The target was a fimbrial protein from Enterobacterales, possibly a single domain of it: ALPSAGSTAAATKFTIKLINCPTTVTAASVKFDAESYLGDDSVIKLKQETGVATGVGIQITDDVNTIIPLFTASKTYPLKNGVENSLDFRARYIAKSDTVTTGPANGTAKFTINYN

The starting binder was a nanobody, numbered sequentially along its chain: QVQLVESGGGVVQPGRSLRLSCAASGSISNIIIMGWYRQAPGKQRELVASILVADGTTNYADSVKGRFTISRDNSKNTMYLQMNSLKPEDTAVYYCYADVIDVTGDGYLDFYFYWGQGTQVTVSS

Folding the sequences together gives this model.
Amino acid sequence: ALPSAGSTAAATKFTIKLINCPTTVTAASVKFDAESYLGDDSVIKLKQETGVATGVGIQITDDVNTIIPLFTASKTYPLKNGVENSLDFRARYIAKSDTVTTGPANGTAKFTINYN
Amino acid sequence: QVQLVESGGGVVQPGRSLRLSCAASGSISNIIIMGWYRQAPGKQRELVASILVADGTTNYADSVKGRFTISRDNSKNTMYLQMNSLKPEDTAVYYCYADVIDVTGDGYLDFYFYWGQGTQVTVSS
Repeated sequence: ALPSAGSTAAATKFTIKLINCPTTVTAASVKFDAESYLGDDSVIKLKQETGVATGVGIQITDDVNTIIPLFTASKTYPLKNGVENSLDFRARYIAKSDTVTTGPANGTAKFTINYN
Repeated sequence: QVQLVESGGGVVQPGRSLRLSCAASGSISNIIIMGWYRQAPGKQRELVASILVADGTTNYADSVKGRFTISRDNSKNTMYLQMNSLKPEDTAVYYCYADVIDVTGDGYLDFYFYWGQGTQVTVSS
């Protein structure tokens, strides 16, 4: 069975790097798009494949653990001109059922950068 | 694909030590974090410890801090959990896990999570 903590204990950091930022913008936010877990837009549904784990999904937060729902822009991150900008996020597995089965727990999301 | 194989479980008396091993094979270059979960009978799985591959940063459940140490031998692609001062409440099946997150240049996040089969640890007098 997969972890069911629903907590930061399973969180994994990742970074989206922005190069070639438009010179007229000072901030960016990120929107993540994926299939939601049973209508819960705070949870990404796992990729459906043979033997896939059930009862769990993937949740994305910003760098201070605020949940970023699917289809919704994150907080804005300030941008610096003339340098590569790094936007930090976290992802975690979260149990959505009292009955969790073992198996592959893969997923995917499309991300879009919104400049301000 | 990543394969994870645990070893080192067993039956020990309270106060003794065990060292668990998790050997990783397959497409291992993209692993970002590895760690251990445990599951006691009738309980949900809980995170025990984790280690970031890139810089060795560790995280521990409060119940094991000061007693357990996670480490990784990059040359053997093997992660270890040194479990000291074992207590009956540490009795569980221990599972190795690995996370991969891939941020692609074409605007995708790909998540991969892998589990081992588990190894039994029993602490009893």

Every structure and outcome described here was computed by structure prediction, and none was measured.

The first variant carried D110R in CDR3, where the binder's aspartate hydrogen-bonded to target T108. Predicted binding was essentially unchanged. The arginine rested against T108 without that bond, and the pose shifted, with binder L109 reaching target I60 but losing its backbone hydrogen bond to T108. Gains and losses may have cancelled out, and the starting design remained the reference.

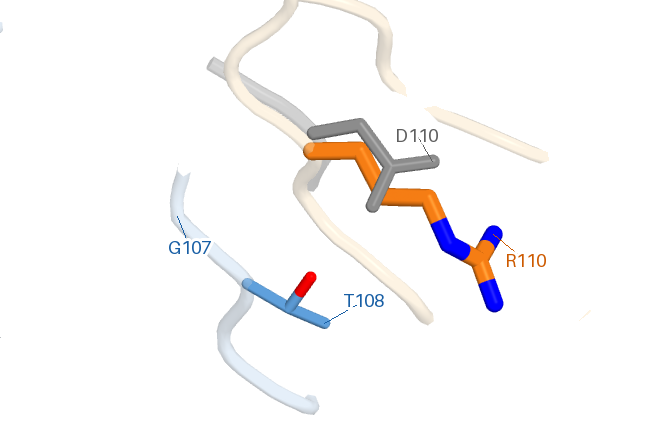
D110R beside target G107 and T108, with the old side chain in gray, the new one in orange and target residues in blue. In every panel, a dashed line is a polar contact in that particular model; only those that persist from model to model count as bonds in the text.

I28T changed a CDR1 isoleucine that had no steady contact with the target. This mutation was expected to enhance affinity, and the variant became the reference. The threonine made no steady contact either, but binder Y37 gained a hydrogen bond to the backbone of target L2, and binder L47 and Y97 met target A1, while binder V103 lost target F14. Any benefit was probably indirect, perhaps through the way CDR1 settled.

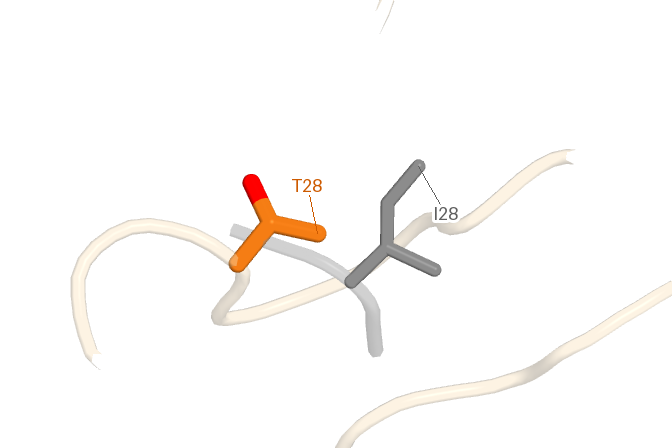
I28T, with no target residue close enough to be drawn.

F113R replaced a CDR3 phenylalanine that lay against target A1, L2, Y93 and A105 and made a backbone hydrogen bond to N106. Computed binding went down, so the phenylalanine stayed. The arginine kept Y93, A105 and the bond to N106 but lost A1 and L2, and binder Y37, Y97 and D99 also let go of the target's N-terminus. In this pose, the aromatic ring seemed to help hold that end of the target in place.

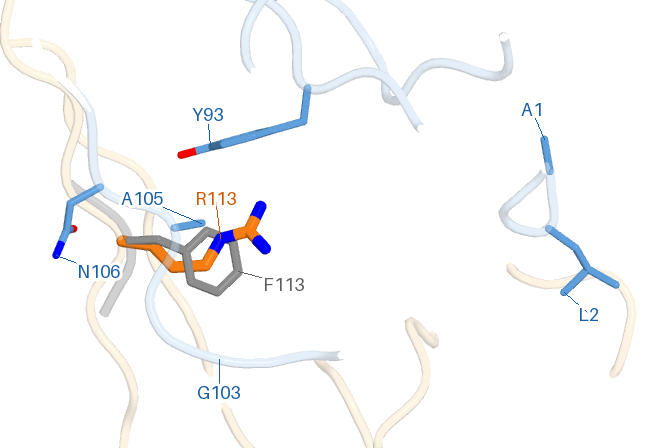
F113R with target A1, L2, Y93, G103, A105 and N106.

Next came F111D, also in CDR3. The binder's F111 nestled against target I58, A91 and G107, and its backbone hydrogen-bonded to that of G107. Predicted binding was sharply reduced, and the mutation was dropped. The variant could not be placed on the target with confidence, so there were no new contacts to read. Burying a carboxylate among nonpolar groups is costly, which was a likely part of the problem.

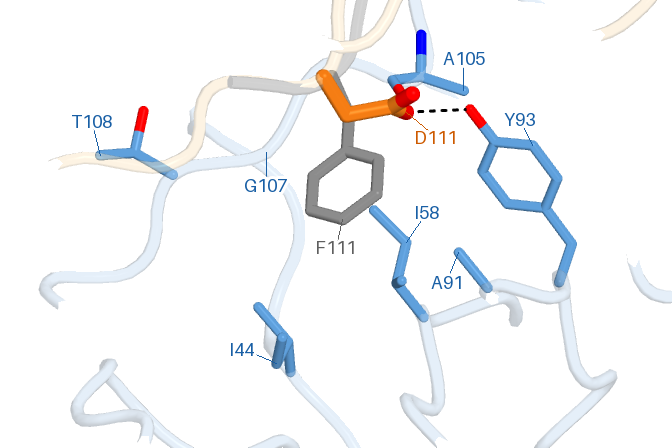
F111D with target I44, I58, A91, Y93, A105, G107 and T108.

F111S put a small, neutral side chain in place of the same ring, which filled the space by target I58, A91 and G107. It too was expected to hurt greatly and was discarded. Again no reliable pose emerged. Since serine carries no charge, the two results together suggested that the loss of hydrophobic bulk was enough to undo the interface.

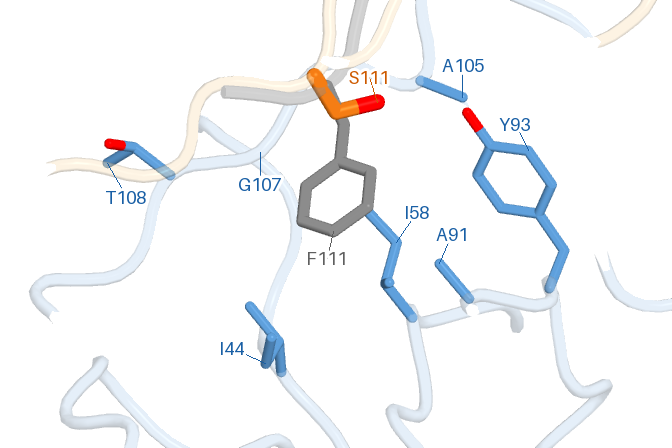
F111S with target I44, I58, A91, Y93, A105, G107 and T108.

T104I altered a CDR3 threonine that only grazed the target's F111. Computed binding fell steeply, and the threonine was kept. The model found no convincing placement for the variant, which so slight a contact did not explain. The threonine may have supported the shape of the loop or suited a position exposed to water.

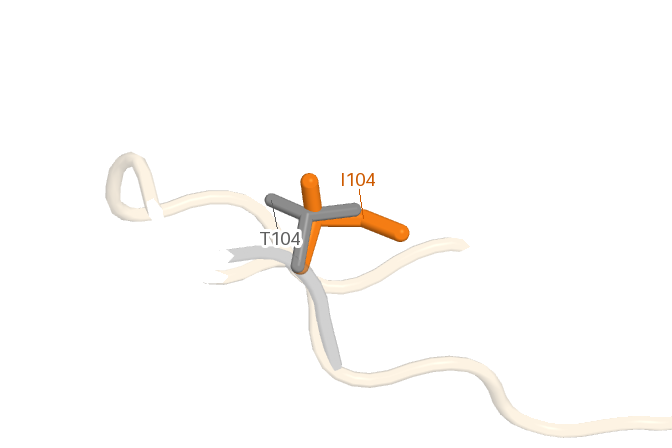
T104I, with no target residue near enough to be shown.

At the base of CDR3, Y97N exchanged a tyrosine that touched target A1. Predicted binding stayed about the same, and so did the reference. The asparagine had no steady contact with the target, suggesting that the ring's contact with A1 had been worth little.

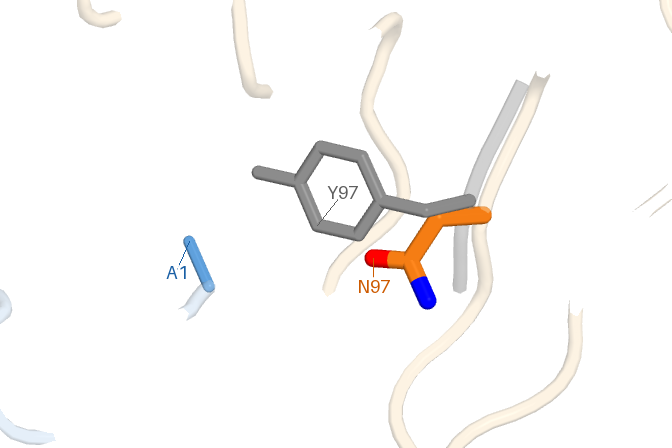
Y97N beside target A1.

Y112I changed a CDR3 tyrosine that just brushed target N106. Predicted binding was greatly improved, and this variant, carrying I28T and Y112I, became the reference. The isoleucine also only brushed N106, but the interface rearranged elsewhere. Binder I32 and I33 met target Y93, binder Y37 moved its hydrogen bond from the backbone of target L2 to that of G103, and binder L47 and Y97 left target A1. A smaller, β-branched side chain may have favored an extended CDR3 backbone or let the binder sit differently.

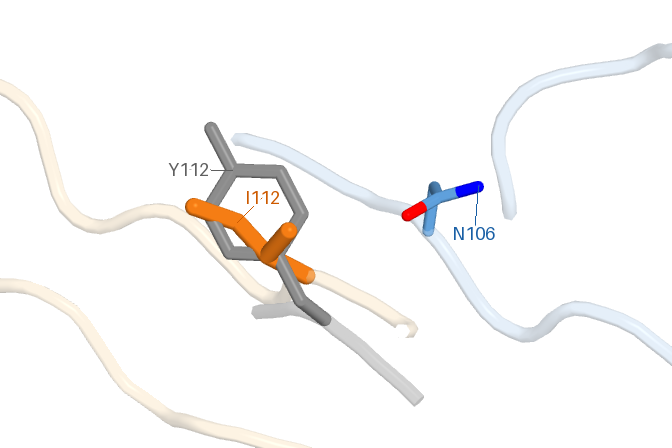
Y112I beside target N106.

G107L added a side chain to the binder's G107, a CDR3 residue whose backbone hydrogen-bonded to the backbone of target F111. The mutation was expected to reduce affinity severely and was not kept. No dependable pose was obtained. Glycine fits tight spaces and adopts backbone angles that are difficult for other residues, and either property could have been needed to pair with the target's strand.

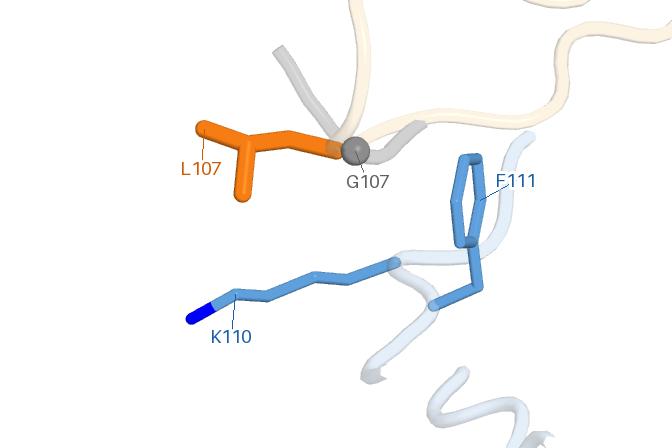
G107L with target K110 and F111.

F113P returned to the binder's F113, which now lay against target G103 and P104 while keeping its backbone hydrogen bond to N106. Computed binding hardly moved, and the reference stood. Proline, which has no backbone NH to donate, made only a glancing contact with N106, and the contacts of binder Y37 with target G103 and binder D99 with target Y93 disappeared. The phenylalanine apparently contributed little in the rearranged interface.

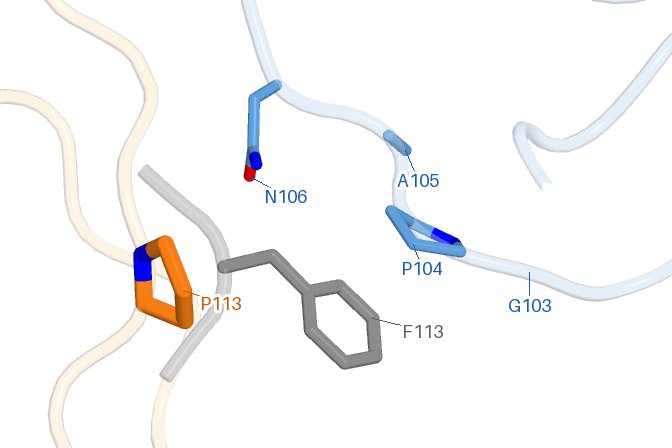
F113P with target G103, P104, A105 and N106.

D110R was then tried on the current reference, where the aspartate still hydrogen-bonded to target T108. Once more, predicted binding was unchanged, and the mutation was left out. The arginine skimmed target G107 and T108, while binder Y108 gained contact with T108. Reversing the charge had been tolerated in both backgrounds, so neither the charge nor the hydrogen bond appeared essential.

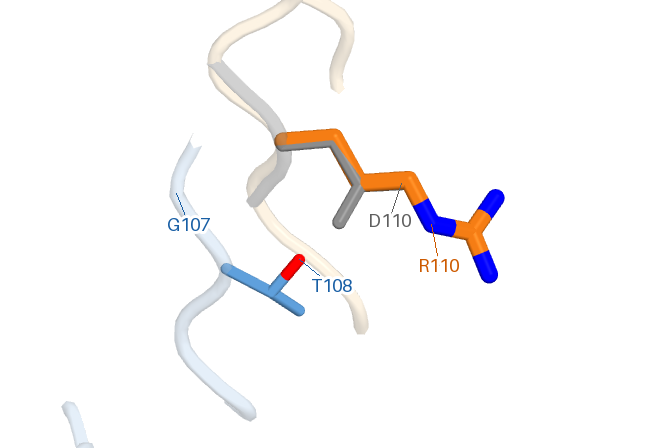
D110R in the newer background, with target G107 and T108.

D99F replaced a CDR3 aspartate that rested against target Y93. It was expected neither to help nor to hurt, and was not adopted. The new ring also touched Y93, as did binder F113, and binder V103 reached target I16. However, binder I32 and I33 lost Y93, and binder Y37 lost its bond to target G103. The variant seemed to trade one set of contacts for another of similar value.

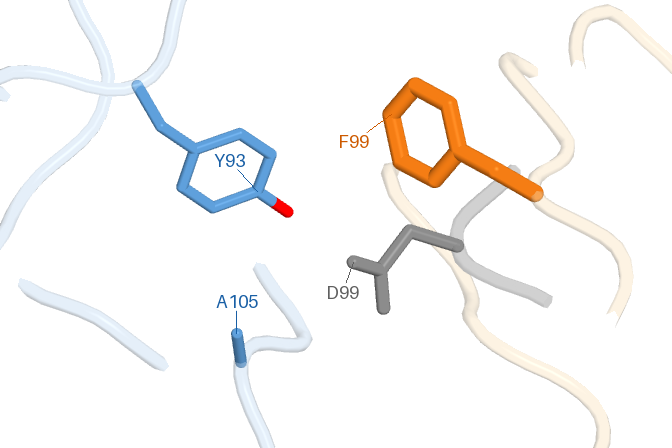
D99F with target Y93 and A105.

In CDR2, L52D changed a leucine that covered target A9 and A10. Predicted binding was reduced, and the leucine was retained. The aspartate made no steady contact, and the interface slipped back toward its earlier arrangement, regaining target A1 and L2 while giving up the contacts of binder I32 and I33 with target Y93. Alanine methyl groups offer little to a carboxylate, so a nonpolar residue here probably helped to hold the newer pose.

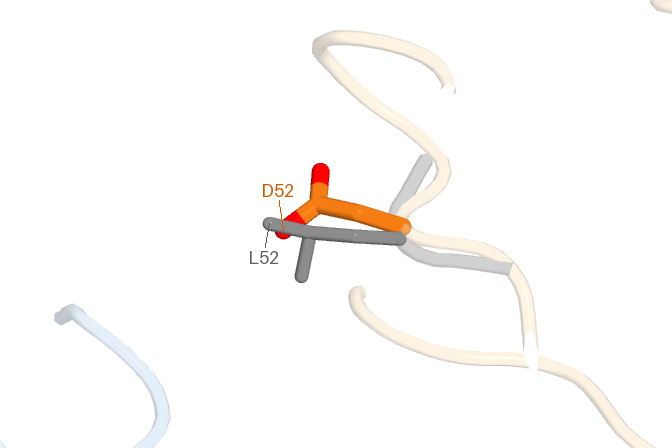
L52D, with the old binder laid onto the new pose and no target residue close enough to be drawn.

I112W placed the largest side chain at a binder position where isoleucine lightly touched target N106. Computed binding dropped a long way, and isoleucine stayed. The tryptophan touched N106 just as lightly, but binder I32 lost target Y93, binder Y37 lost its bond to target G103, and binder L52 lost target A9. With both tyrosine and tryptophan faring much worse than isoleucine, a bulky ring here seemed to disturb the fit elsewhere.

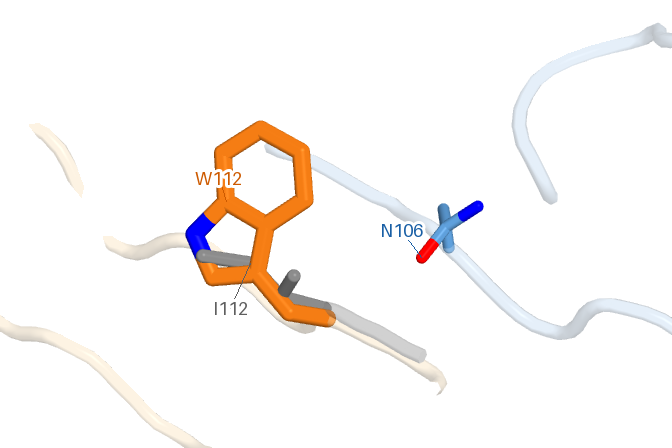
I112W beside target N106.

L109M altered a CDR3 leucine that sat among target F14, F32 and I60 and paired its backbone with that of A109. This was expected to reduce affinity, so the reference was unchanged. Methionine kept all those contacts, added packing against A109 and gained a backbone hydrogen bond to target T108. The contacts therefore did not explain the result, although a branched, less flexible leucine may have filled the space at lower cost.

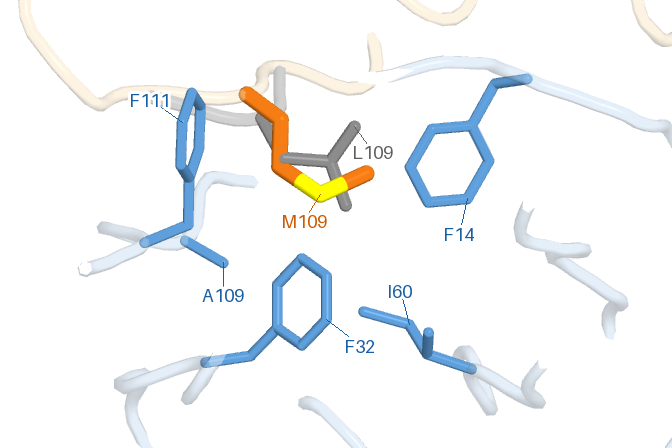
L109M with target F14, F32, I60, A109 and F111.

I101V trimmed a single carbon from a CDR3 isoleucine that touched target T12 and F14. Predicted binding was strongly reduced, and the variant was set aside. Valine still met F14 but no longer reached T12, while binder L109 gained a backbone hydrogen bond to target T108. The full length of isoleucine was probably needed to span both target residues, though the effect was large for so small a change.

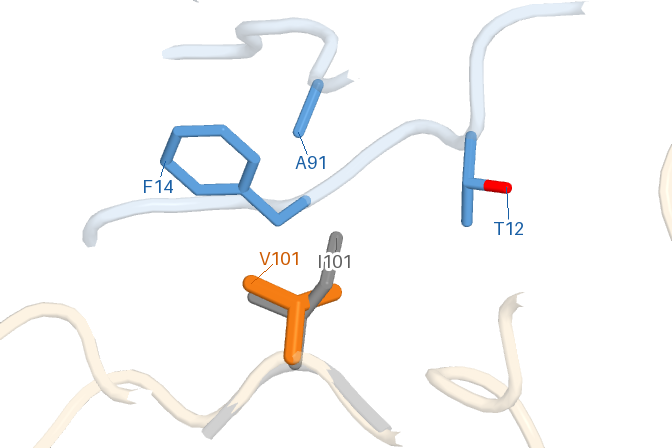
I101V with target T12, F14 and A91.

In CDR1, I32M replaced an isoleucine in contact with target T12 and Y93. Computed binding went up, and the mutation joined I28T and Y112I in the reference. Methionine kept both partners and extended to target A91 and R92. Its longer, unbranched chain probably lay along this strand in a way that isoleucine could not.

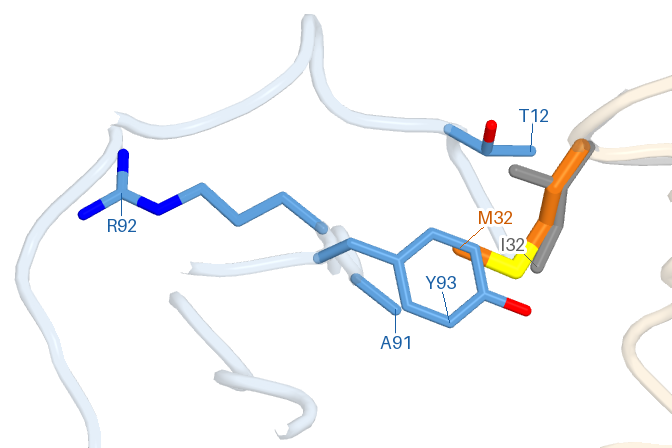
I32M with target T12, A91, R92 and Y93.

F113R was tested again, now on a binder whose F113 lay against target G103 and P104 and made a backbone hydrogen bond to N106. This time it was expected to help, and it was kept. The arginine preserved the bond to N106 and formed another to the backbone of G103, while binder Y37 gave up its own bond to G103, binder D99 left target Y93, and binder V103 left target F14. The likely difference from the earlier attempt was the setting: the ring no longer held the target's N-terminus, and a loop backbone was within reach of a long hydrogen-bond donor.

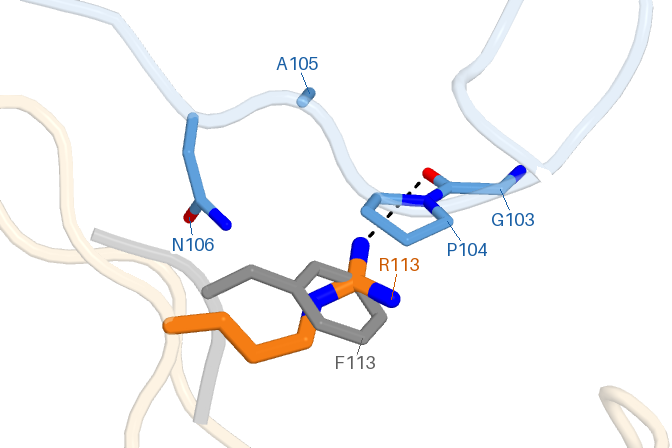
F113R in the newer background, with target G103, P104, A105 and N106.

The best design overall combined I28T, I32M, Y112I and F113R. Its interface was modelled with confidence, and its predicted binding was far better than that of the starting nanobody.

Its sequence was: QVQLVESGGGVVQPGRSLRLSCAASGSTSNIMIMGWYRQAPGKQRELVASILVADGTTNYADSVKGRFTISRDNSKNTMYLQMNSLKPEDTAVYYCYADVIDVTGDGYLDFIRYWGQGTQVTVSS

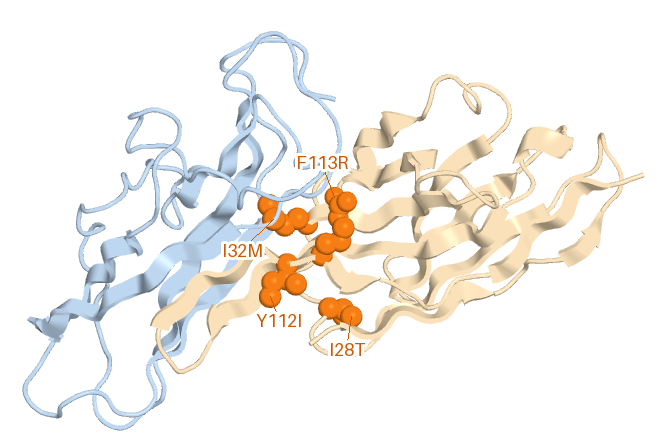
The final complex, with the target in pale blue, the binder in pale orange and the side chains that differ from the start as orange spheres.

For this target, the predictions favored a CDR3 that lay along the strand from target G107 to F111, pairing backbone to backbone through binder G107, L109 and F111. Its nonpolar side chains needed the right size and shape: phenylalanine at binder position 111 against target I58 and A91, leucine at 109 among target F14, F32 and I60, and isoleucine at 101 across target T12 and F14. Around this core, the predictions favored methionine at binder position 32 by target T12, A91 and Y93, and leucine at 52 over target A9 and A10. Isoleucine at 112 and threonine at 28 and 104 were preferred despite making little direct contact. Arginine at 113 was favored only in the later background, where it bonded to the backbone of target G103.

The changes to avoid, according to the same predictions, were a small or charged residue at binder position 111, a bulky side chain at 107, an aromatic ring at 112, aspartate at 52, isoleucine at 104, and even the conservative swaps to valine at 101 and methionine at 109. Binder positions 97, 99 and 110 accepted the very different side chains tried there and appeared to offer the most freedom.